# Side-chain changes in an antibody Fv modelled against ribosomal protein uL15

The target is a uL15 family ribosomal protein from Enterobacteriaceae, possibly a single domain of it.

Target sequence: FKSLTLKYNAEITLSDLQGLAGEEIDVSTLKAVGLVPQLAKSVKVILSGAIERKVTLKGVNATKGAKAAIEAAGGSVA

Starting design: VH: EVQLVESGGGLVQPGGSLRLSCAASGFNPLLTSSHWVRQAPGKGLEWVASIYPIEDETYYADSVKGRFTISADTSKNTAYLQMNSLRAEDTAVYYCARRKFVSGEWYWGQGTLVTVSS VL: DIQMTQSPSSLSASVGDRVTITCRASQSISGGLAWYQQKPGKAPKLLIYSASSLQSGVPSRFSGSRSGTDFTLTISSLQPEDFATYYCQQDYSPRLTFGQGTKVEIK

Structure prediction before any mutation:
Amino acid sequence: FKSLTLKYNAEITLSDLQGLAGEEIDVSTLKAVGLVPQLAKSVKVILSGAIERKVTLKGVNATKGAKAAIEAAGGSVA
Amino acid sequence: EVQLVESGGGLVQPGGSLRLSCAASGFNPLLTSSHWVRQAPGKGLEWVASIYPIEDETYYADSVKGRFTISADTSKNTAYLQMNSLRAEDTAVYYCARRKFVSGEWYWGQGTLVTVSS
Amino acid sequence: DIQMTQSPSSLSASVGDRVTITCRASQSISGGLAWYQQKPGKAPKLLIYSASSLQSGVPSRFSGSRSGTDFTLTISSLQPEDFATYYCQQDYSPRLTFGQGTKVEIK
């Protein structure tokens, strides 16, 4: 069974970030490109895929491993 | 330079135990995961277990869960597979593998043979 | 677990042929797919990672592509050293899975 809150709590991968334009990424950016639902209230980057470009996350969470990978590529998680 | 070297394979009777080691160099131990993959004679590749030290997470194939334990010593850049209650169907070459989180690249060792036979 | 359905299980081809091998994932894996070549008695050799990235030192006749949950390995012009078994592997999930393999044999 799916949780009723699944549409509000979105997950994306490191590879999803790798494929985006722009360095600064927030929830509204992710909604605009269609990576998360318009109803999403929180977004978390999970440790899946790869990230080689610099991204700065604002208002977007990450697992410990995803954060470490983002930082190793020169980015940050605010 | 990346290197992965497995050791600890051998001949063991059913019900016995072995511990495999995978010594690694060329990795940041916090930006990689470690994996064991096995291949029975004439068969395909079968994932066995994974450890993600930075996430503090381990995962096991159903066929080995409860019998095998994966662990890592990040200070030694080494992963281990403790294999207990071994069965004939565990006979395989066991490969260690690592994935770098930033690039997504995979690296493999040469394999170590485990034979479980009466 | 994510099932990787690889096809064909075997094929026969001649030097110079274009060869395609496919893997279908049972769910979205966001490009988290690797392709390996394996010869008897050897460890798997990485060819393609992240669905389409060519590993350093791998000849450019190898390429990977994705359409949704369908992934393809292409060898544009088969060489004598390319007769081997090929595997796909998803790494989207921490519970890794492999395709069953495709044996490429000389015709």

Numbering runs sequentially along each chain. Binder residues are marked VH or VL, and unmarked residues belong to the target. All structures and outcomes here are computed from models of the interface, not measured.

The starting Fv spans a target loop and a helix. At the helix, VH L31 rests on A68 and A72, and VH I54 on K64 and G65. VH E55 touches L47 and hydrogen-bonds to T63 and the G65 backbone. Along the loop, VH R99 bonds to the G49 backbone, VH F101 lies against L47, and VH V102 pairs backbones with I51 while touching E52. VL Y92 meets T13 and bonds through its backbone to S48. Each step modifies the reference, the best design so far.

Step 1. VH L31I: predicted binding deteriorates sharply versus the reference. The CDR-H1 leucine covers A68 and A72, whereas the isoleucine variant finds no reliable placement. Branching closer to the backbone may fit this shallow helical surface poorly.

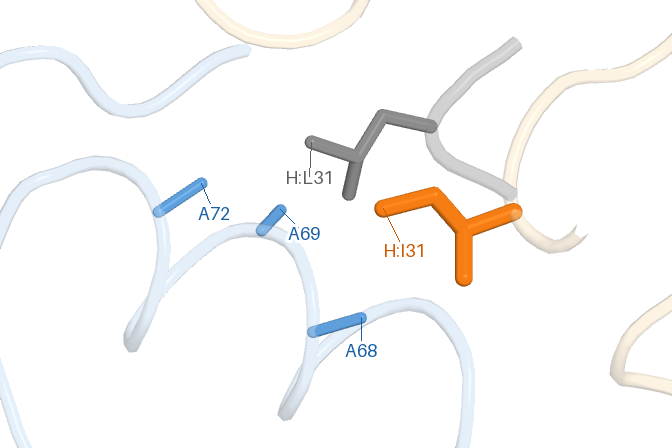
VH L31I overlaid on the earlier pose near A68, A69 and A72, with the old side chain gray, the new one orange and target residues blue. These views use one predicted model apiece and draw its polar contacts as dashes; a bond that most other predictions lack is treated as absent in the text.

Step 2. In the VL Y92M variant, the modelled interaction is weakened. This CDR-L3 position keeps its T13 contact and backbone bond to S48, and methionine also leans on S48 and G49. A flexible chain may be a poor substitute for the rigid ring, despite touching more.

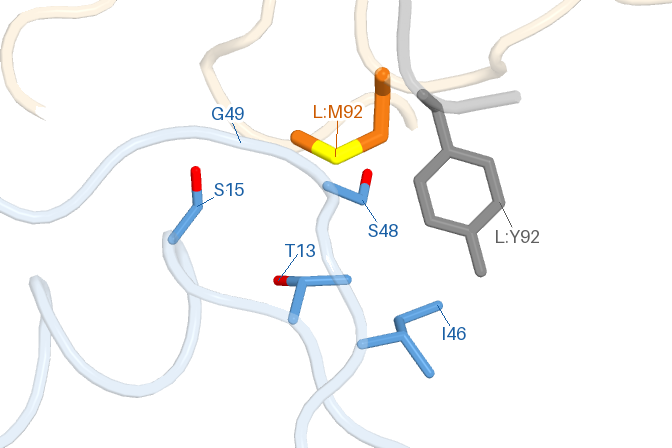
VL Y92M with T13, S48 and G49.

Step 3. With VH F101M, the binder is predicted to hold the target far less firmly. The CDR-H3 phenylalanine lies against L47, but with methionine no convincing complex forms. Hydrophobicity alone seems insufficient here.

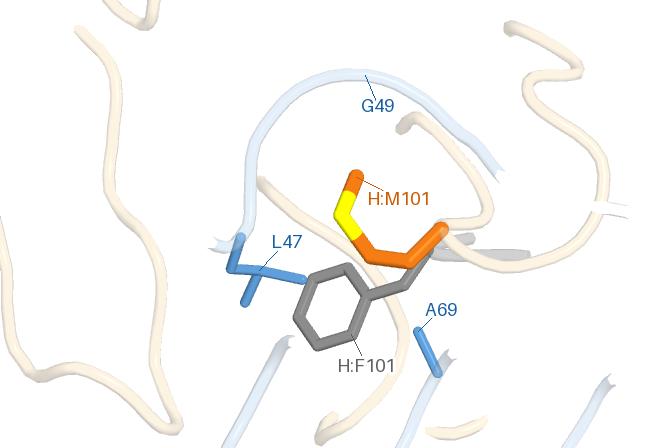
VH F101M with L47, G49 and A69.

Step 4. VH V102I: computed binding deteriorates. Isoleucine preserves the backbone bond to I51 and the E52 contact, and also reaches A72. The contacts do not explain the loss.

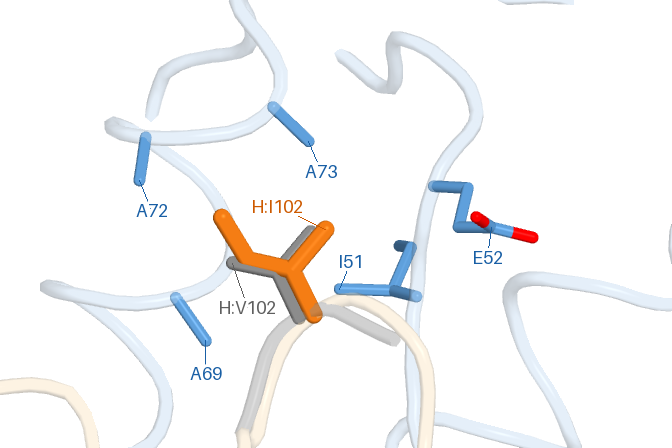
VH V102I with I51, E52 and A72.

Step 5. In the variant combining VH Y52F and VH S103A, the predicted interaction is strengthened. In CDR-H2, VH Y52 only grazes L47, whereas phenylalanine settles against it. VH S103 skims A50 and E52, whereas alanine touches E52 and pairs backbones with I51.

The rest of CDR-H3 adjusts: VH F101 also bonds to the I51 backbone, VH V102 trades I51 and E52 for A72, and VH R99 closes on G49. Removing the hydroxyls may permit a snugger fit, although neither change can be credited alone. Both enter the reference.

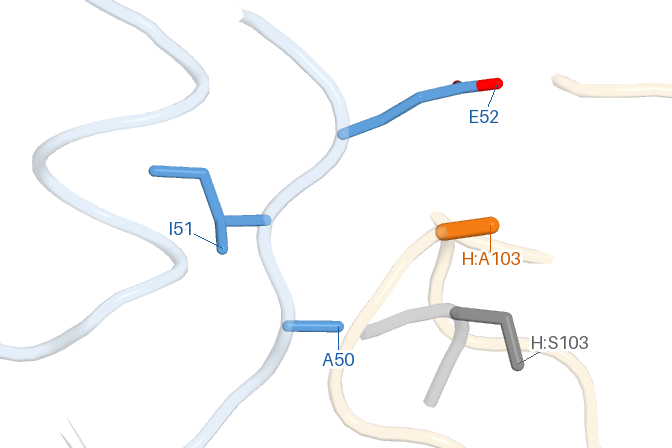
VH S103A with A50, I51 and E52.

Step 6. With VH L31R, the binder is expected to hold the target much less firmly. Leucine's fit against A68 and A72 gives way to an uncertain pose. These alanines offer nothing to a long, charged side chain, and the isoleucine result suggests that shape matters too.

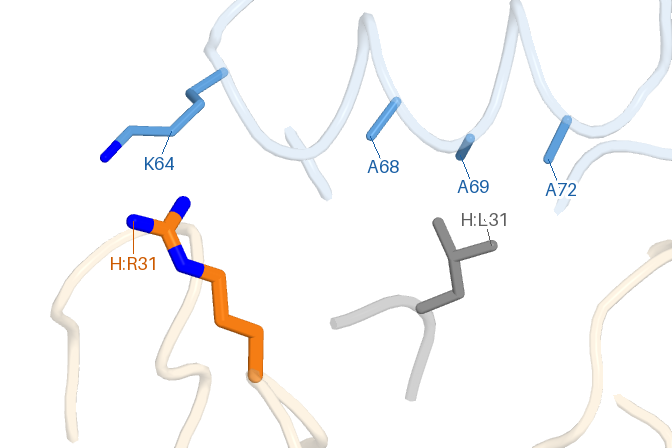
VH L31R overlaid on the earlier pose near K64, A68 and A72.

Step 7. VH I54L: predicted binding falls below that of the reference. Both isomers rest on K64 and G65. Elsewhere, VH E55 gains a bond to the L47 backbone and VH F101 reaches L14, but VH A103 leaves E52. The altered branching may shift the whole fit unfavorably.

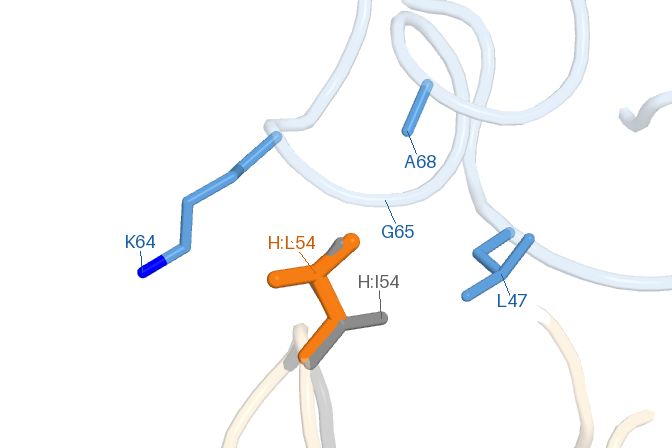
VH I54L with K64 and G65.

Step 8. In the variant with VH A103V and VL Y92R, the modelled interaction is weakened. Valine loses alanine's backbone bond to I51 and only brushes A50 and E52, perhaps because it is too bulky. In the current reference, VL Y92 also contacts S15 and hydrogen-bonds to D16. Arginine keeps only T13 and S48, despite a charge that might suit D16. VL P94 also leaves S48, while VH F101 gains L14. Either change could be responsible.

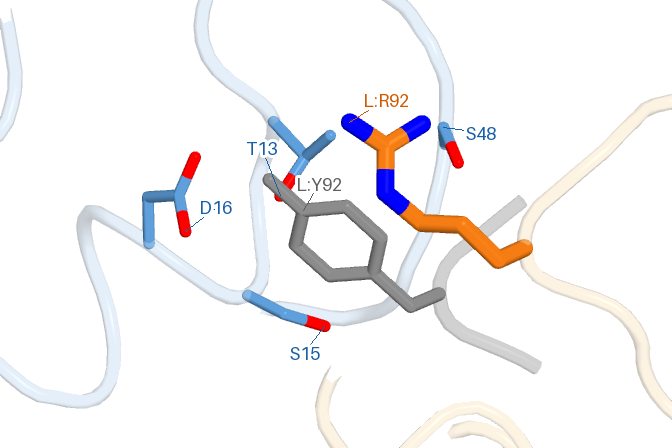
VL Y92R with T13, S15, D16 and S48.

Step 9. With VH E55Y and VH V102M, the binder is predicted to grip far less firmly. In the reference, the glutamate bonds to T63 and the G65 backbone, and the valine sits on A72 and A73. The variant has no dependable pose. Losing a carboxylate that suits those hydrogen-bond donors is a plausible cause, but methionine may contribute.

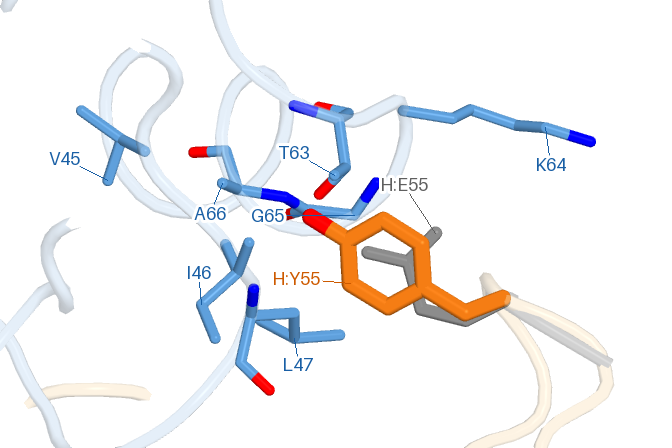
VH E55Y overlaid on the earlier pose near L47, T63 and G65.

Step 10. VL S30G: computed binding deteriorates greatly. The CDR-L1 serine touches S15 and hydrogen-bonds to D16, while glycine makes no lasting contact. The small hydroxyl appears to be an important partner for the aspartate, and glycine may also loosen the loop.

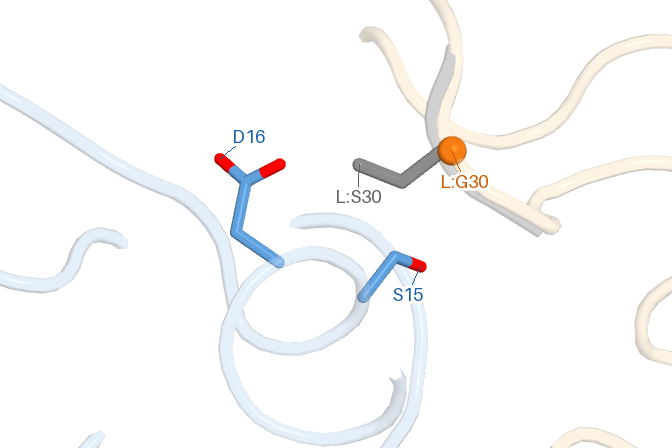
VL S30G with S15 and D16.

Step 11. In the variant with VH F101Y and VL G32H, the predicted interaction is severely weakened. The phenylalanine engages L47 and I51, and the glycine lies just within reach of S15. After the changes, the complex cannot be placed reliably. A hydroxyl in nonpolar surroundings or a ring crowded into glycine's space could each explain this.

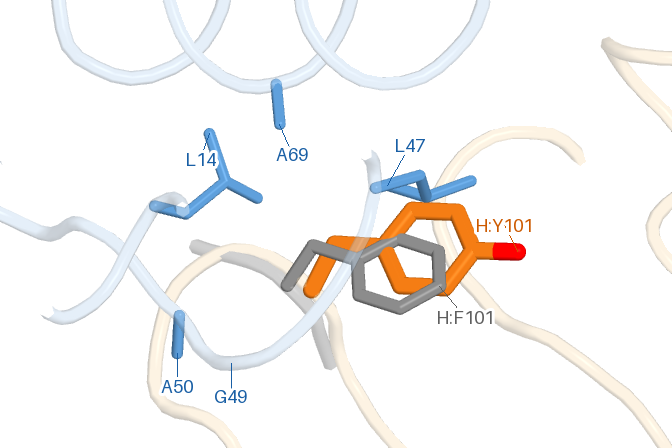
VH F101Y with L14, L47 and A69.

Step 12. With VH R99K, the binder is predicted to hold the target more firmly. Like arginine, lysine touches G49 and bonds to its backbone. Its smaller charged group may fit more easily, but the unchanged contacts leave the reason open. The lysine is carried forward.

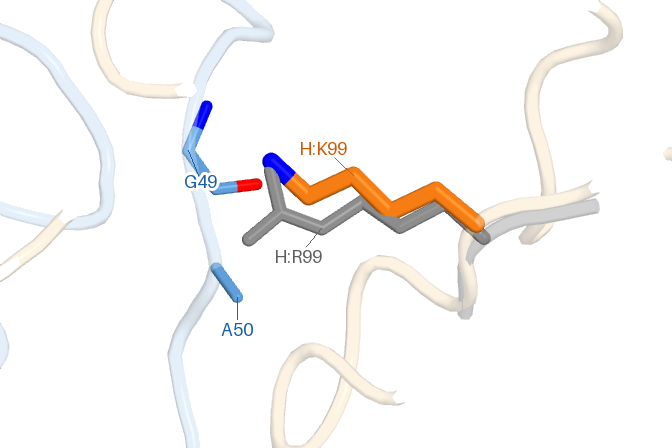
VH R99K with G49 and A50.

Step 13. VH F101H with VH A103G: modelled binding deteriorates steeply. Both original residues pair with the I51 backbone, while touching L47 and E52 respectively. The variant yields no trustworthy pose. Histidine may be too polar for L47, or glycine may leave CDR-H3 too flexible.

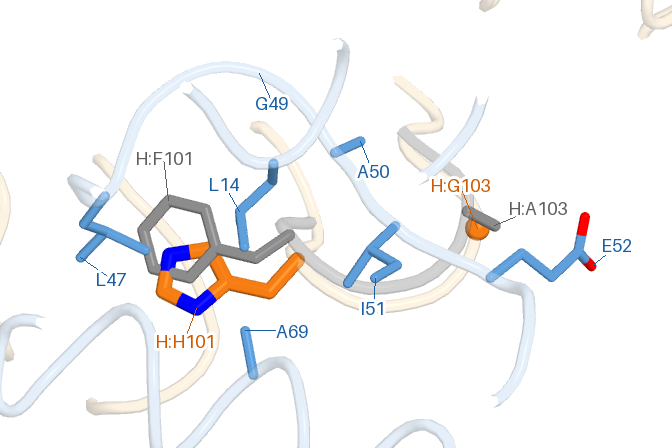
VH F101H and VH A103G overlaid on the earlier pose near L47, I51 and E52.

Step 14. In the VL P94H variant, the computed interaction is strengthened. Proline simply rests on S48. Histidine keeps that contact, bonds to the L47 backbone and bonds through its own backbone to S48. Proline has no hydrogen-bond donor, so the gain probably comes from satisfying the loop's exposed polar groups. This variant becomes the reference.

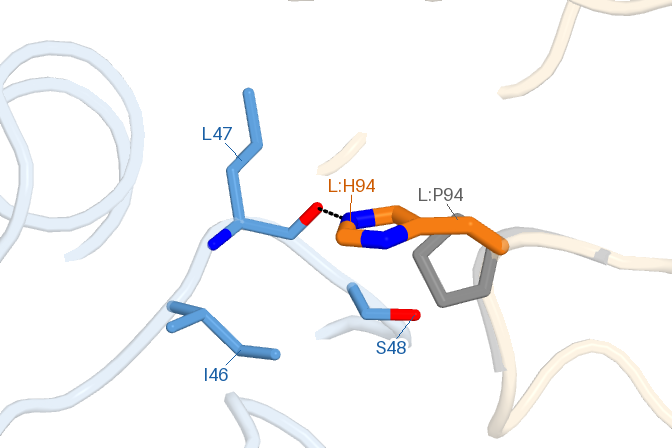
VL P94H with I46, L47 and S48.

Step 15. With VH F101L, the binder is expected to hold the target less firmly. Leucine keeps the L47 contact and the I51 backbone bond, but VH L31 slips off A72. Together with the methionine result, this suggests that the phenyl ring fills the space better than an aliphatic chain.

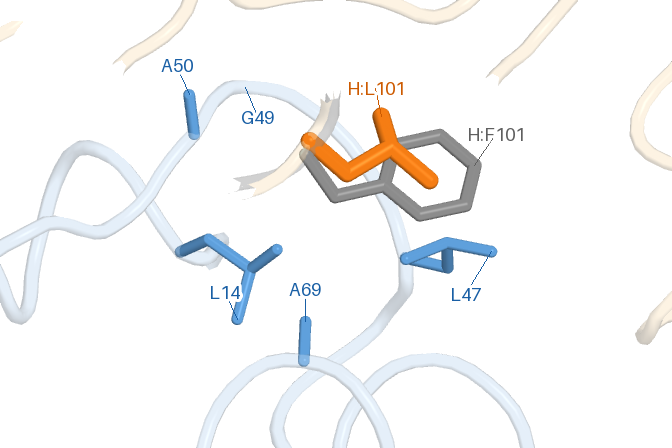
VH F101L with L14, L47 and A69.

Step 16. VH V102E: predicted binding deteriorates versus the reference. Glutamate still touches A72, but VH A103 loses I51 and E52, and VH L31 moves from A72 to A69. New contacts, VH F101 with L14 and a hydrogen bond from VL S50 to E52, do not compensate. As with isoleucine, a side chain larger than valine seems to fit less well, and the charge may add to the cost.

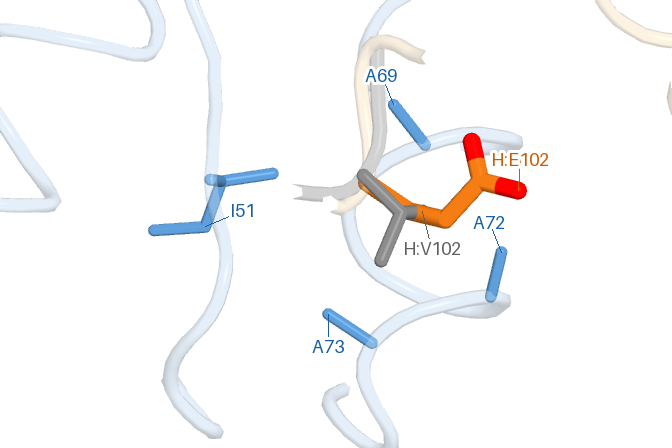
VH V102E with I51, A69 and A72.

Step 17. In the variant with VH F101L and VL H94N, the modelled interaction is greatly weakened. Leucine again retains L47 and I51, while asparagine keeps histidine's contacts and adds a hydrogen bond to S48. The loss exceeds that of VH F101L alone, which implicates asparagine, at least in this pairing. The contacts do not show why.

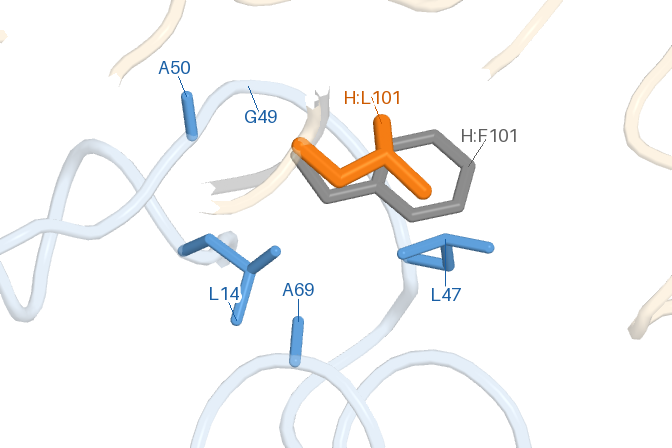
VH F101L with L47, G49 and A69.

The best design overall is the reference from step 14, carrying VH Y52F, VH R99K, VH S103A and VL P94H. Its interface is modelled with confidence, and it is predicted to bind far better than the starting design.

Final design: VH: EVQLVESGGGLVQPGGSLRLSCAASGFNPLLTSSHWVRQAPGKGLEWVASIFPIEDETYYADSVKGRFTISADTSKNTAYLQMNSLRAEDTAVYYCARKKFVAGEWYWGQGTLVTVSS VL: DIQMTQSPSSLSASVGDRVTITCRASQSISGGLAWYQQKPGKAPKLLIYSASSLQSGVPSRFSGSRSGTDFTLTISSLQPEDFATYYCQQDYSHRLTFGQGTKVEIK

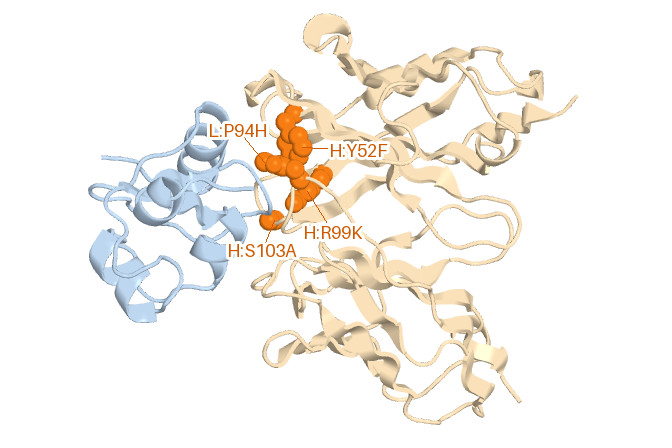
The final complex, with the target pale blue, the binder pale orange and side chains that differ from the start as orange spheres.

For this target, the predictions favor close-fitting nonpolar side chains bordered by hydrogen bonds. Around L47, they favor phenylalanine at VH 101, and at VH 52 when introduced with alanine at VH 103. Along the helix, they favor VH L31 and VH V102 against the alanines, and VH I54 against K64 and G65.

The loop from L47 to I51 offers mainly backbone partners. These are met by VH K99, VL H94 and the backbones of VH F101, VH A103, VL D91 and VL Y92. At the edges, the models keep the VH E55 carboxylate at T63 and G65, and the hydroxyl-bearing VL S30 and VL Y92 at D16.

The predictions argue against charge or altered branching at the helix, extra bulk at VH 102, replacing the rings at VH 101 and VL 92, and removing the VL S30 side chain. Added contacts alone are a poor guide, since several variants gain them and are still predicted to bind less well.